# Binding a MORN repeat protein with a nanobody

The target is a MORN repeat variant from Gammaproteobacteria. Its binding site lies mostly on β-strands, which offer exposed backbone and a mixture of hydrophobic and polar side chains.

Target sequence: MRAILFWLVLLGCSSTVHGADYLRDKSEVRSLLEGQILQGTYLRTGSAYTLEFAEDGTLRNSSGAEGRWWVNDQGQYCREWLSGRLKGNKACLDLMAEDDGGIAIYSRGKRVAEGLLTGSR

Starting nanobody, 120 residues: QVQLQESGGGLVQAGGSLRLSCAASGSISGIAAMGWYRQAPGKQRELVAAINDGGGTLYANSVKGRFTISRDNAANTVYLQMNSLKPEDTAVYYCNVIIRPRRYLYDEYWGQGTQVTVSS

Folding the sequences together gives this model.
């Protein structure tokens, strides 16, 4: 009667040690961003940004540009700018959630931005 | 209306330390986030450090390990401890406060800025 070894292995499997684990669940990503403000840094330039994810799908940035945001079936954050310097620009981006409200944004496997969620839920 | 009062800037030699403070006062309904930005002449404004209402933080890569952000929620005050200062840290430092009175609205406030000058 020694089944102790099997439960230890199962408990250890809940911890992921390696791999790029982008968020994949559409409703989870929507819940994470909806009604939130993300403030952070574009990594290529070091420039600051702020994004507001309105519940109605409106997106606003710190320059006053307005756009739309949504989450696709792969759990990517998608947006289209409807005004401002990038009017007409459309992209879908992978997200990693980090502890404490941290968010990393990836484009085609490359980390392109970092941010901190600041709104209340 | 919310007012921000920054203090603690000044002139310091390279390798020195400064502590910035920013106190928010007025009609405060709840502070979602506080942060510090900086802008040097001819450069874009950059986020130096931010702290959210859950204690999460974000730092610019150029200041990680040298700068520490903290907040005193009872005093509505944010601090930036700046150690091992370099001439490249020379800039005007701006306090930023985000107040979210309703789930789908926010108010953003900026300090007037405080000069930090690091001489070699």
């Amino acid at each position: 009667m020694r089944a102790i070894l099997f439960w230890l292995v199962l408990l250890g499997c809940s911890s992921t040690v390696h791999g790029a684990d982008y968020l994949r669940d559409k409703s989870e990503v929507r819940s994470l961003l909806e009604g939130q403000i993300l403030q952070g840094t574009y990594l290529r330039t070091g420039s600051a940004y702020t994004l507001e994810f309105a519940e109605d799908g409106t997106l606003r940035n710190s320059s006053g540009a307005e756009g739309r945001w949504w989450v696709n079936d792969q759990g990517q954050y998608c947006r289209e700018w409807l005004s401002g310097r990038l009017k007409g620009n459309k992209a879908c981006l992978d997200l990693m959630a980090e502890d404490d409200g941290g968010i990393a944004i990836y484009s085609r496997g490359k980390r392109v931005a970092e941010g901190l969620l600041t709104g209340s839920r | 209306q919310v007012q921000l009062q920054e203090s603690g800037g000044g002139l310091v030699q390279a390798g020195g330390s400064l502590r910035l403070s920013c106190a928010a006062s007025g009609s405060i309904s709840g502070i979602a986030a506080m942060g510090w930005y900086r802008q040097a002449p001819g450069k874009q404004r950059e986020l130096v450090a931010a702290i959210n209402d859950g204690g999460g933080t974000l730092y610019a890569n150029s200041v990680k390990g040298r700068f520490t952000i903290s907040r005193d929620n009872a005093a509505n005050t944010v601090y930036l401890q700046m150690n091992s200062l370099k001439p490249e840290d020379t800039a005007v430092y701006y306090c930023n406060v985000i107040i979210r009175p309703r789930r789908y609205l926010y108010d953003e406030y900026w300090g007037q800025g405080t000069q930090v000058t690091v001489s070699s």

Every structure here is computed, and every binding outcome is inferred from those models, with nothing measured. Numbering is sequential along each chain and follows no antibody scheme. Residues belong to the binder unless labelled as the target's.

At the start, framework Y37 hydrogen-bonds to target Q39, and R45 pairs backbone to backbone with target A48. CDR2 lies against target E114 through T118, while CDR3 covers target G35, I37 and E52. Each mutant is built on the current lead, the best design so far, and compared with it.

## The CDR3 contacts

For the I98→P, Y106→F mutant, predicted affinity falls far below that of the starting design. Both original residues rest on target I37, and Y106 also meets target E52. The mutant has no reliable bound model. Proline lacks an amide hydrogen and restricts the backbone, so it may distort the base of CDR3, although the two changes are not separated here.

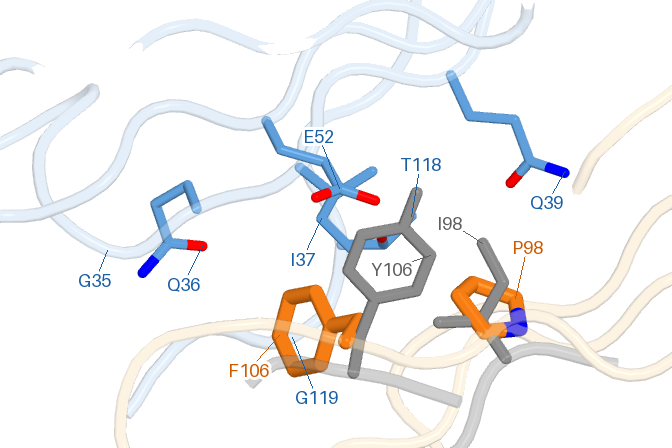
Y106→F and I98→P are shown with old side chains in gray, new ones in orange, and target residues, including I37, Q39 and E52, in blue. Here and below, any dashes link polar atoms that lie close in one sampled model; only those that persist from model to model count as bonds in the text.

Once A33→G in CDR1 joins I98→P and Y106→F, binding is expected to drop steeply relative to the current lead. Position 33 nearly loses target T118, P98 sits on target Q39 instead of I37, and F106 only grazes target N61. New hydrogen bonds form from N96 to target Q39 and from E108 to target T50, while Y104 loses its bond to target E55. The binder appears to shift, and its new bonds do not compensate.

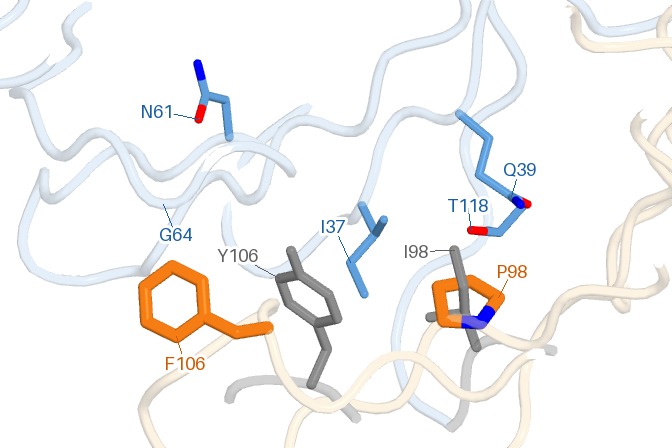
Y106→F and I98→P appear near target I37, Q39 and N61, with the old binder overlaid on the new pose.

If I51→P, R103→A and Y106→F are introduced, the prediction is severe impairment. Removing R103 should relieve repulsion from target R121, but the mutant cannot be placed with confidence. I51 hardly touches target L116, so any harm from proline there probably comes through the shape of CDR2.

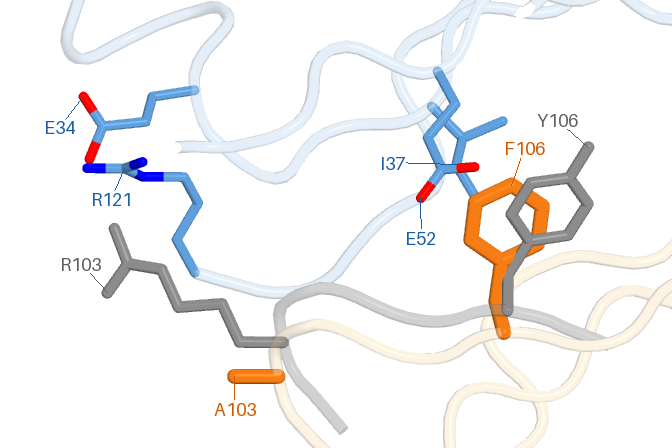
Y106→F and R103→A are overlaid on the earlier pose, beside target I37, E52 and R121.

The Y104→A, L105→P, Y106→D mutant is predicted to bind far worse than the current lead. It removes one ring from target G35 and E55 and another from target I37 and E52; L105 has no stable partner to lose. No dependable pose emerges. Lost packing, a constrained loop and an aspartate near acidic target E52 could all contribute. The starting design remains the lead.

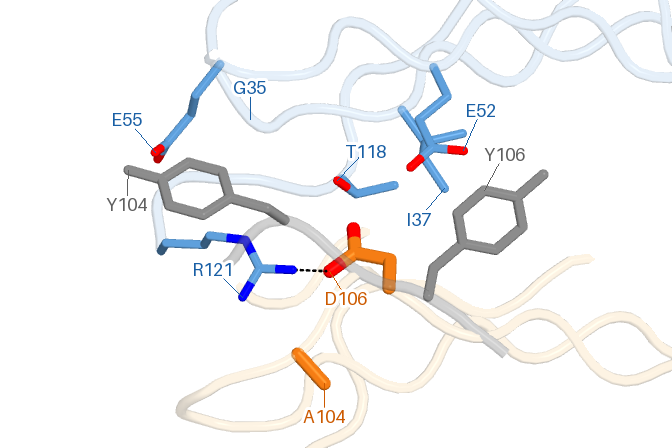
Y106→D and Y104→A are shown with target G35, I37, E52 and E55.

## CDR2 and the target's C-terminal strand

The T57→A, L58→F, R100→W mutant, set against the current lead, is a stronger binder in the model. F58 lies on target E114 and G115, giving up leucine's contact with target L116, while position 57 stays marginal. W100 trades arginine's hydrogen bond to the target G35 backbone for packing against target G119, S120 and R121. Glycines leave backbone exposed, which may suit both flat rings.

Elsewhere, target Q39 gains packing from L47 and I98 and a hydrogen bond from N96, while Y104 releases target E55. No single change can take the credit, and all three are carried forward.

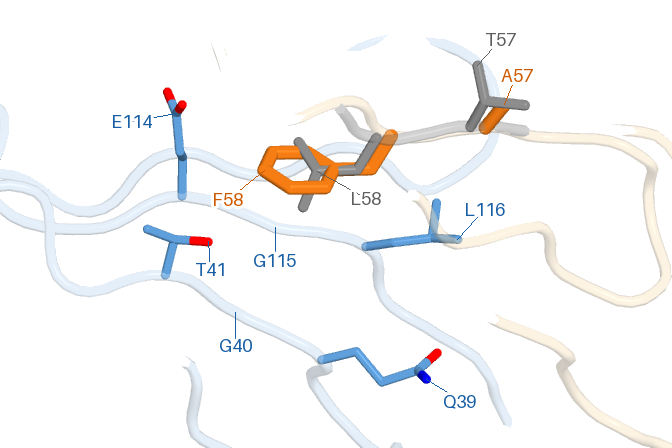
L58→F and T57→A are shown with target E114, G115 and L116.

Following A50→V and the reversion A57→T, the nanobody is predicted to bind more strongly. In the current lead, A50 scarcely reaches target Q39 and L116, whereas valine packs against both, plausibly filling a small gap. T57 only brushes target D100 and L116. The contacts point toward valine without isolating it, and this mutant becomes the lead.

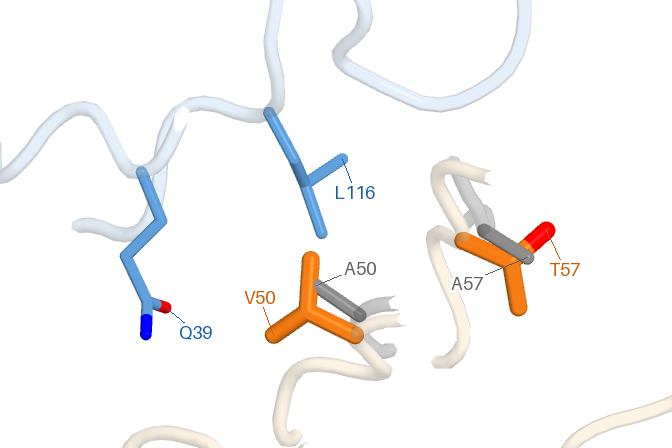
A50→V and A57→T are shown with target Q39 and L116.

## The loops around the rim

For the S29→F, Y106→F, E108→Q mutant, predicted affinity stays about level. Position 29 has no lasting contact either way. F106 keeps target I37, adds target Q36 and hydrogen-bonds through its backbone to target E52. Q108 skims the surface, and Y104 gains a hydrogen bond to target T58. These additions bring no clear benefit, and the lead is unchanged.

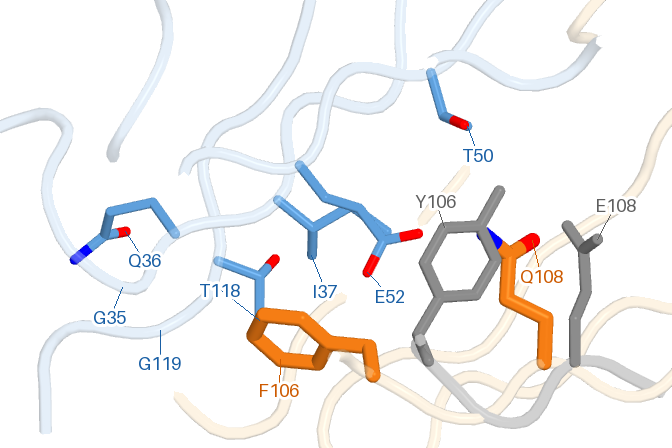
Y106→F and E108→Q are shown with target Q36, I37, T50 and E52.

Once R103→K and Y106→F are made, binding is expected to roughly match the current lead, which is retained. Neither residue at 103 engages the target. F106 preserves packing on target I37 and E52 and adds target T50, while W100 loses target T118. The tyrosine hydroxyl at 106 appears dispensable.

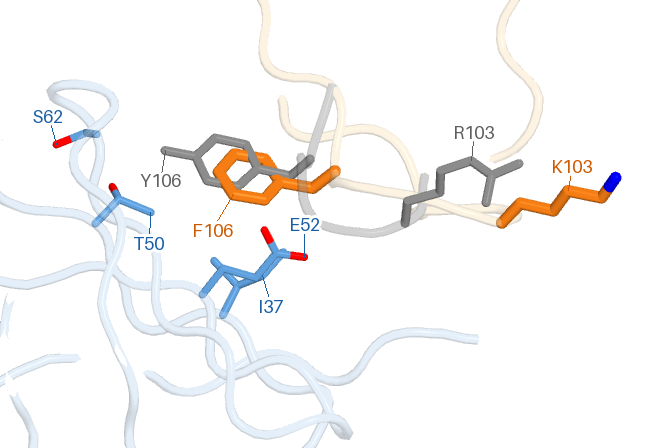
Y106→F and R103→K are shown with target I37, T50 and E52.

If I51→P, F58→P and W100→F are introduced, modelled binding deteriorates sharply. The ring on target E114 and G115 disappears, the ring on target T118 through S120 shrinks, and no trustworthy complex results. Two prolines may also deform CDR2, but their effect cannot be separated from the loss of packing surface.

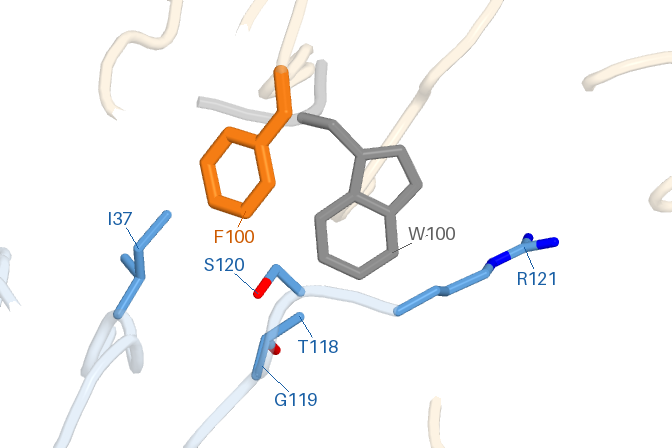
W100→F is overlaid on the earlier pose, beside target T118, G119 and S120.

The P101→Y, Y104→K, L105→Y mutant is judged about equivalent in predicted binding and is not kept. Position 101 makes no consistent contact, and K104, like the tyrosine in this lead, only grazes the region around target E52. Position 105 loses its backbone hydrogen bond to target E52, and W100 loses target T118. This stretch seems tolerant of quite different side chains.

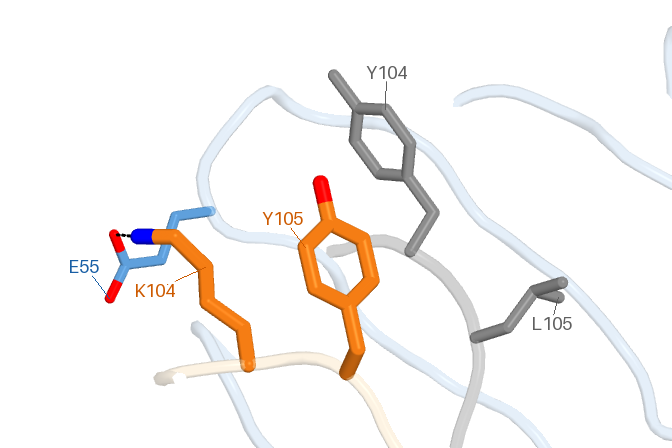
Y104→K and L105→Y appear near target E55, with the old binder overlaid on the new pose.

The F58→W, W100→R, L105→G mutant is modelled as about as good a binder as the current lead. W58 retains the old packing, adds target T41 and hydrogen-bonds to target E114. R100 leaves target T118 through S120 to bond with the target G35 backbone, pack on target I37 and form a salt bridge with target E52. G105 keeps its backbone bond, which needs no side chain. Gains and losses may cancel, and the lead stands.

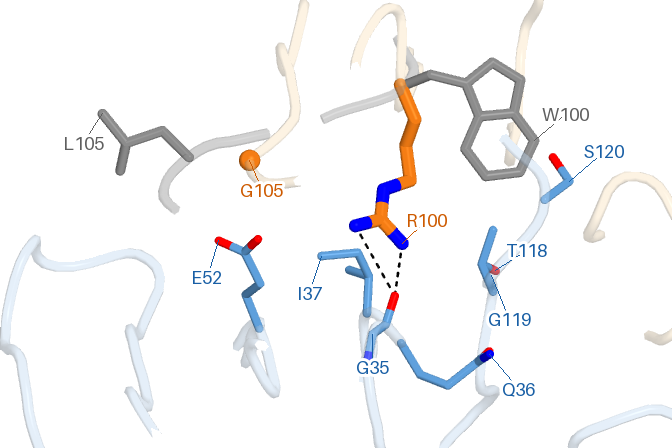
W100→R and L105→G are shown with target G35, I37, E52 and G119.

## The surface around target I37, Q39 and L116

Following V50→Q, Y104→G and Y106→I, the nanobody is predicted to bind much more weakly. With no convincing pose, only the old contacts offer clues. Glutamine may be too long and polar for valine's place against target Q39 and L116, and isoleucine may poorly replace the ring on target I37 and E52. Y104 has little contact to lose.

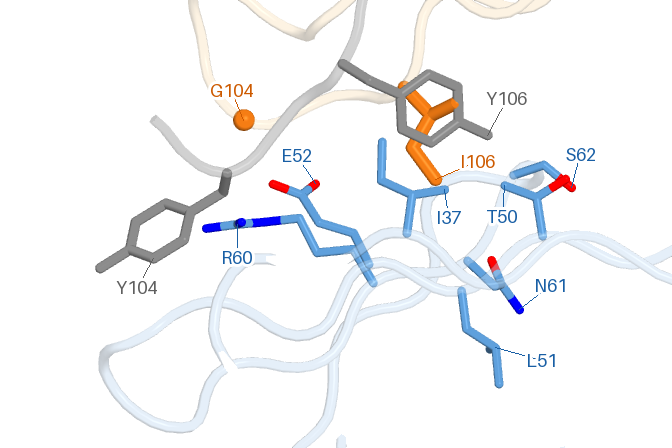
Y106→I and Y104→G are shown with target I37, E52 and R60.

For the N52→G, N96→Y, P101→S mutant, computed affinity falls steeply. N52 packs on target L116 and T118 and hydrogen-bonds to target T118 and the target L117 backbone; glycine retains only faint contact. Y96 loses asparagine's bond to target Q39, Y37 loses its own, and Q44 leaves target S47. Position 101 remains uninvolved. The likely cost is the loss of closely fitted polar contacts.

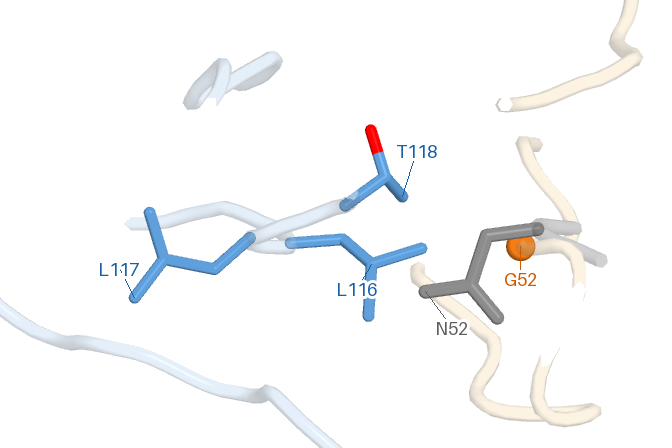
N52→G is shown with target L116, L117 and T118.

Once R102→G, R103→K and Y106→F are combined, binding is expected to increase, and this mutant becomes the lead. Positions 102 and 103 have no stable contacts before or after. Yet F106 now extends beyond target I37 and E52 to target Q36, G119 and S120, and its backbone bonds to target E52. Y104 gains target R60, while L47 loses target Q39 and W100 loses target T118 and G119.

R103→K with Y106→F is roughly neutral on the same parent, so R102→G makes the difference in this combination. Glycine may allow a loop conformation that seats its neighbours better.

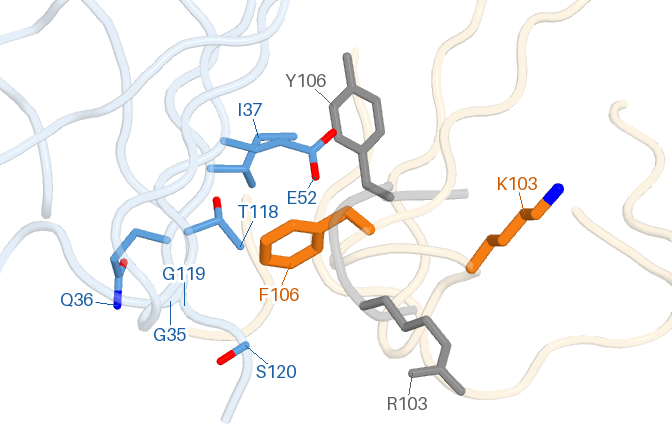
Y106→F and R103→K are shown with target Q36, I37, E52, G119 and S120.

If V50→T, F58→A and Y104→L are introduced, a large loss of binding is predicted. Threonine puts a hydroxyl where valine meets target L116, alanine removes the ring on target E114 and G115, and leucine replaces a ring now lying on target E52, T58 and R60. The bound arrangement is uncertain, so the cost cannot be apportioned.

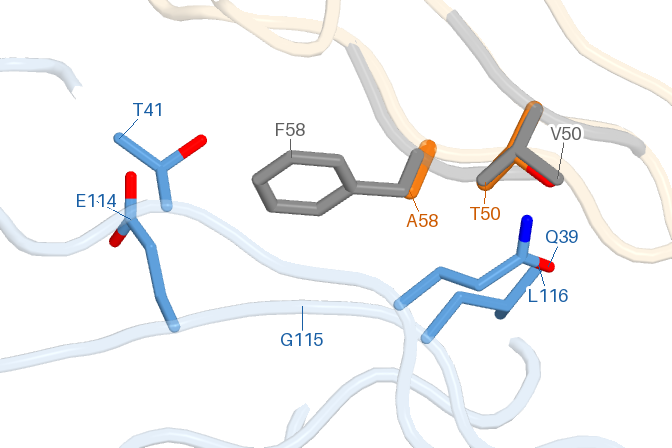
F58→A and V50→T are overlaid on the earlier pose, beside target Q39, E114, G115 and L116.

The V50→N, F106→V mutant is judged far worse in predicted binding. N50 still meets target L116 and even hydrogen-bonds to target Q39, but V106 keeps only target I37 from phenylalanine's broad footprint. N52 also loses its bond to target T118. New packing by F58 on target L116 and L105 on target F53 apparently cannot make up the difference.

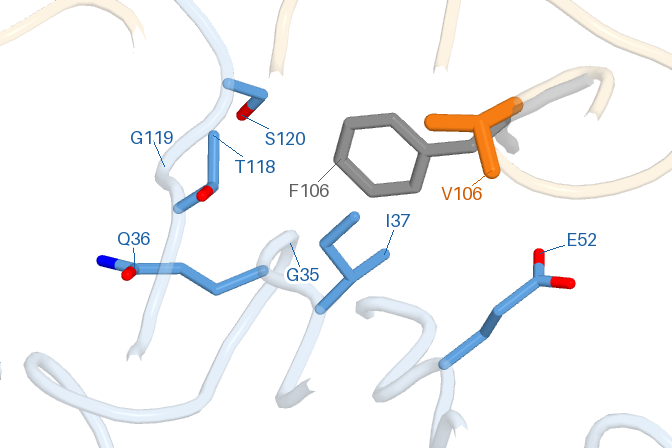
F106→V is shown with target Q36, I37, E52, G119 and S120.

The V50→R, T57→G, F106→L mutant, set against the current lead, is predicted to be a far weaker binder. It yields no reliable pose. Arginine probably crowds the space beside target L116, and leucine may not span the surface around target I37 as a ring does. T57 has only glancing contacts, though glycine could loosen CDR2.

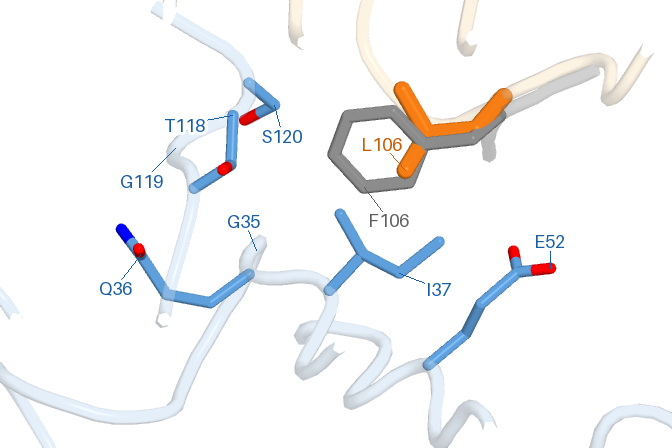
F106→L is overlaid on the earlier pose, beside target Q36, I37, E52 and G119.

## The whole interface

The best design carries A50→V, L58→F, R100→W, R102→G, R103→K and Y106→F. It is predicted to bind far better than the start, and its interface is modelled with confidence.

Final sequence: QVQLQESGGGLVQAGGSLRLSCAASGSISGIAAMGWYRQAPGKQRELVAVINDGGGTFYANSVKGRFTISRDNAANTVYLQMNSLKPEDTAVYYCNVIIWPGKYLFDEYWGQGTQVTVSS

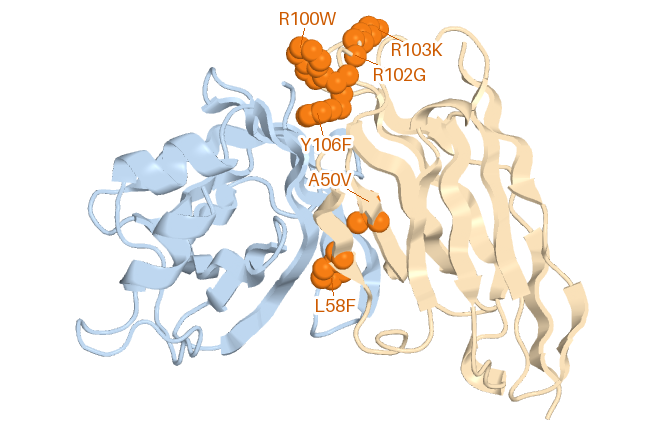
The final complex shows the target in pale blue and the binder in pale orange, with side chains that differ from the start as orange spheres.

The predictions favor an aromatic ring at 106 over target I37 and E52, another at 58 over target E114 and G115, and compact, hydrophobic valine at 50 against target L116. They also favor keeping I98 on target I37 and preserving the hydrogen bonds from N52 to target L117 and T118, from Y37 and N96 to target Q39, and from the R45 backbone to target A48. Position 100 accommodates tryptophan or arginine in the combinations tried, and glycine at 102 helps alongside K103 and F106.

They disfavor proline at 51, 58 or 98, polar or long side chains at 50, nonaromatic residues at 106, and replacing N52 or N96. Each warning comes from mutants with several changes, so it is firmer for the combination than for any one residue.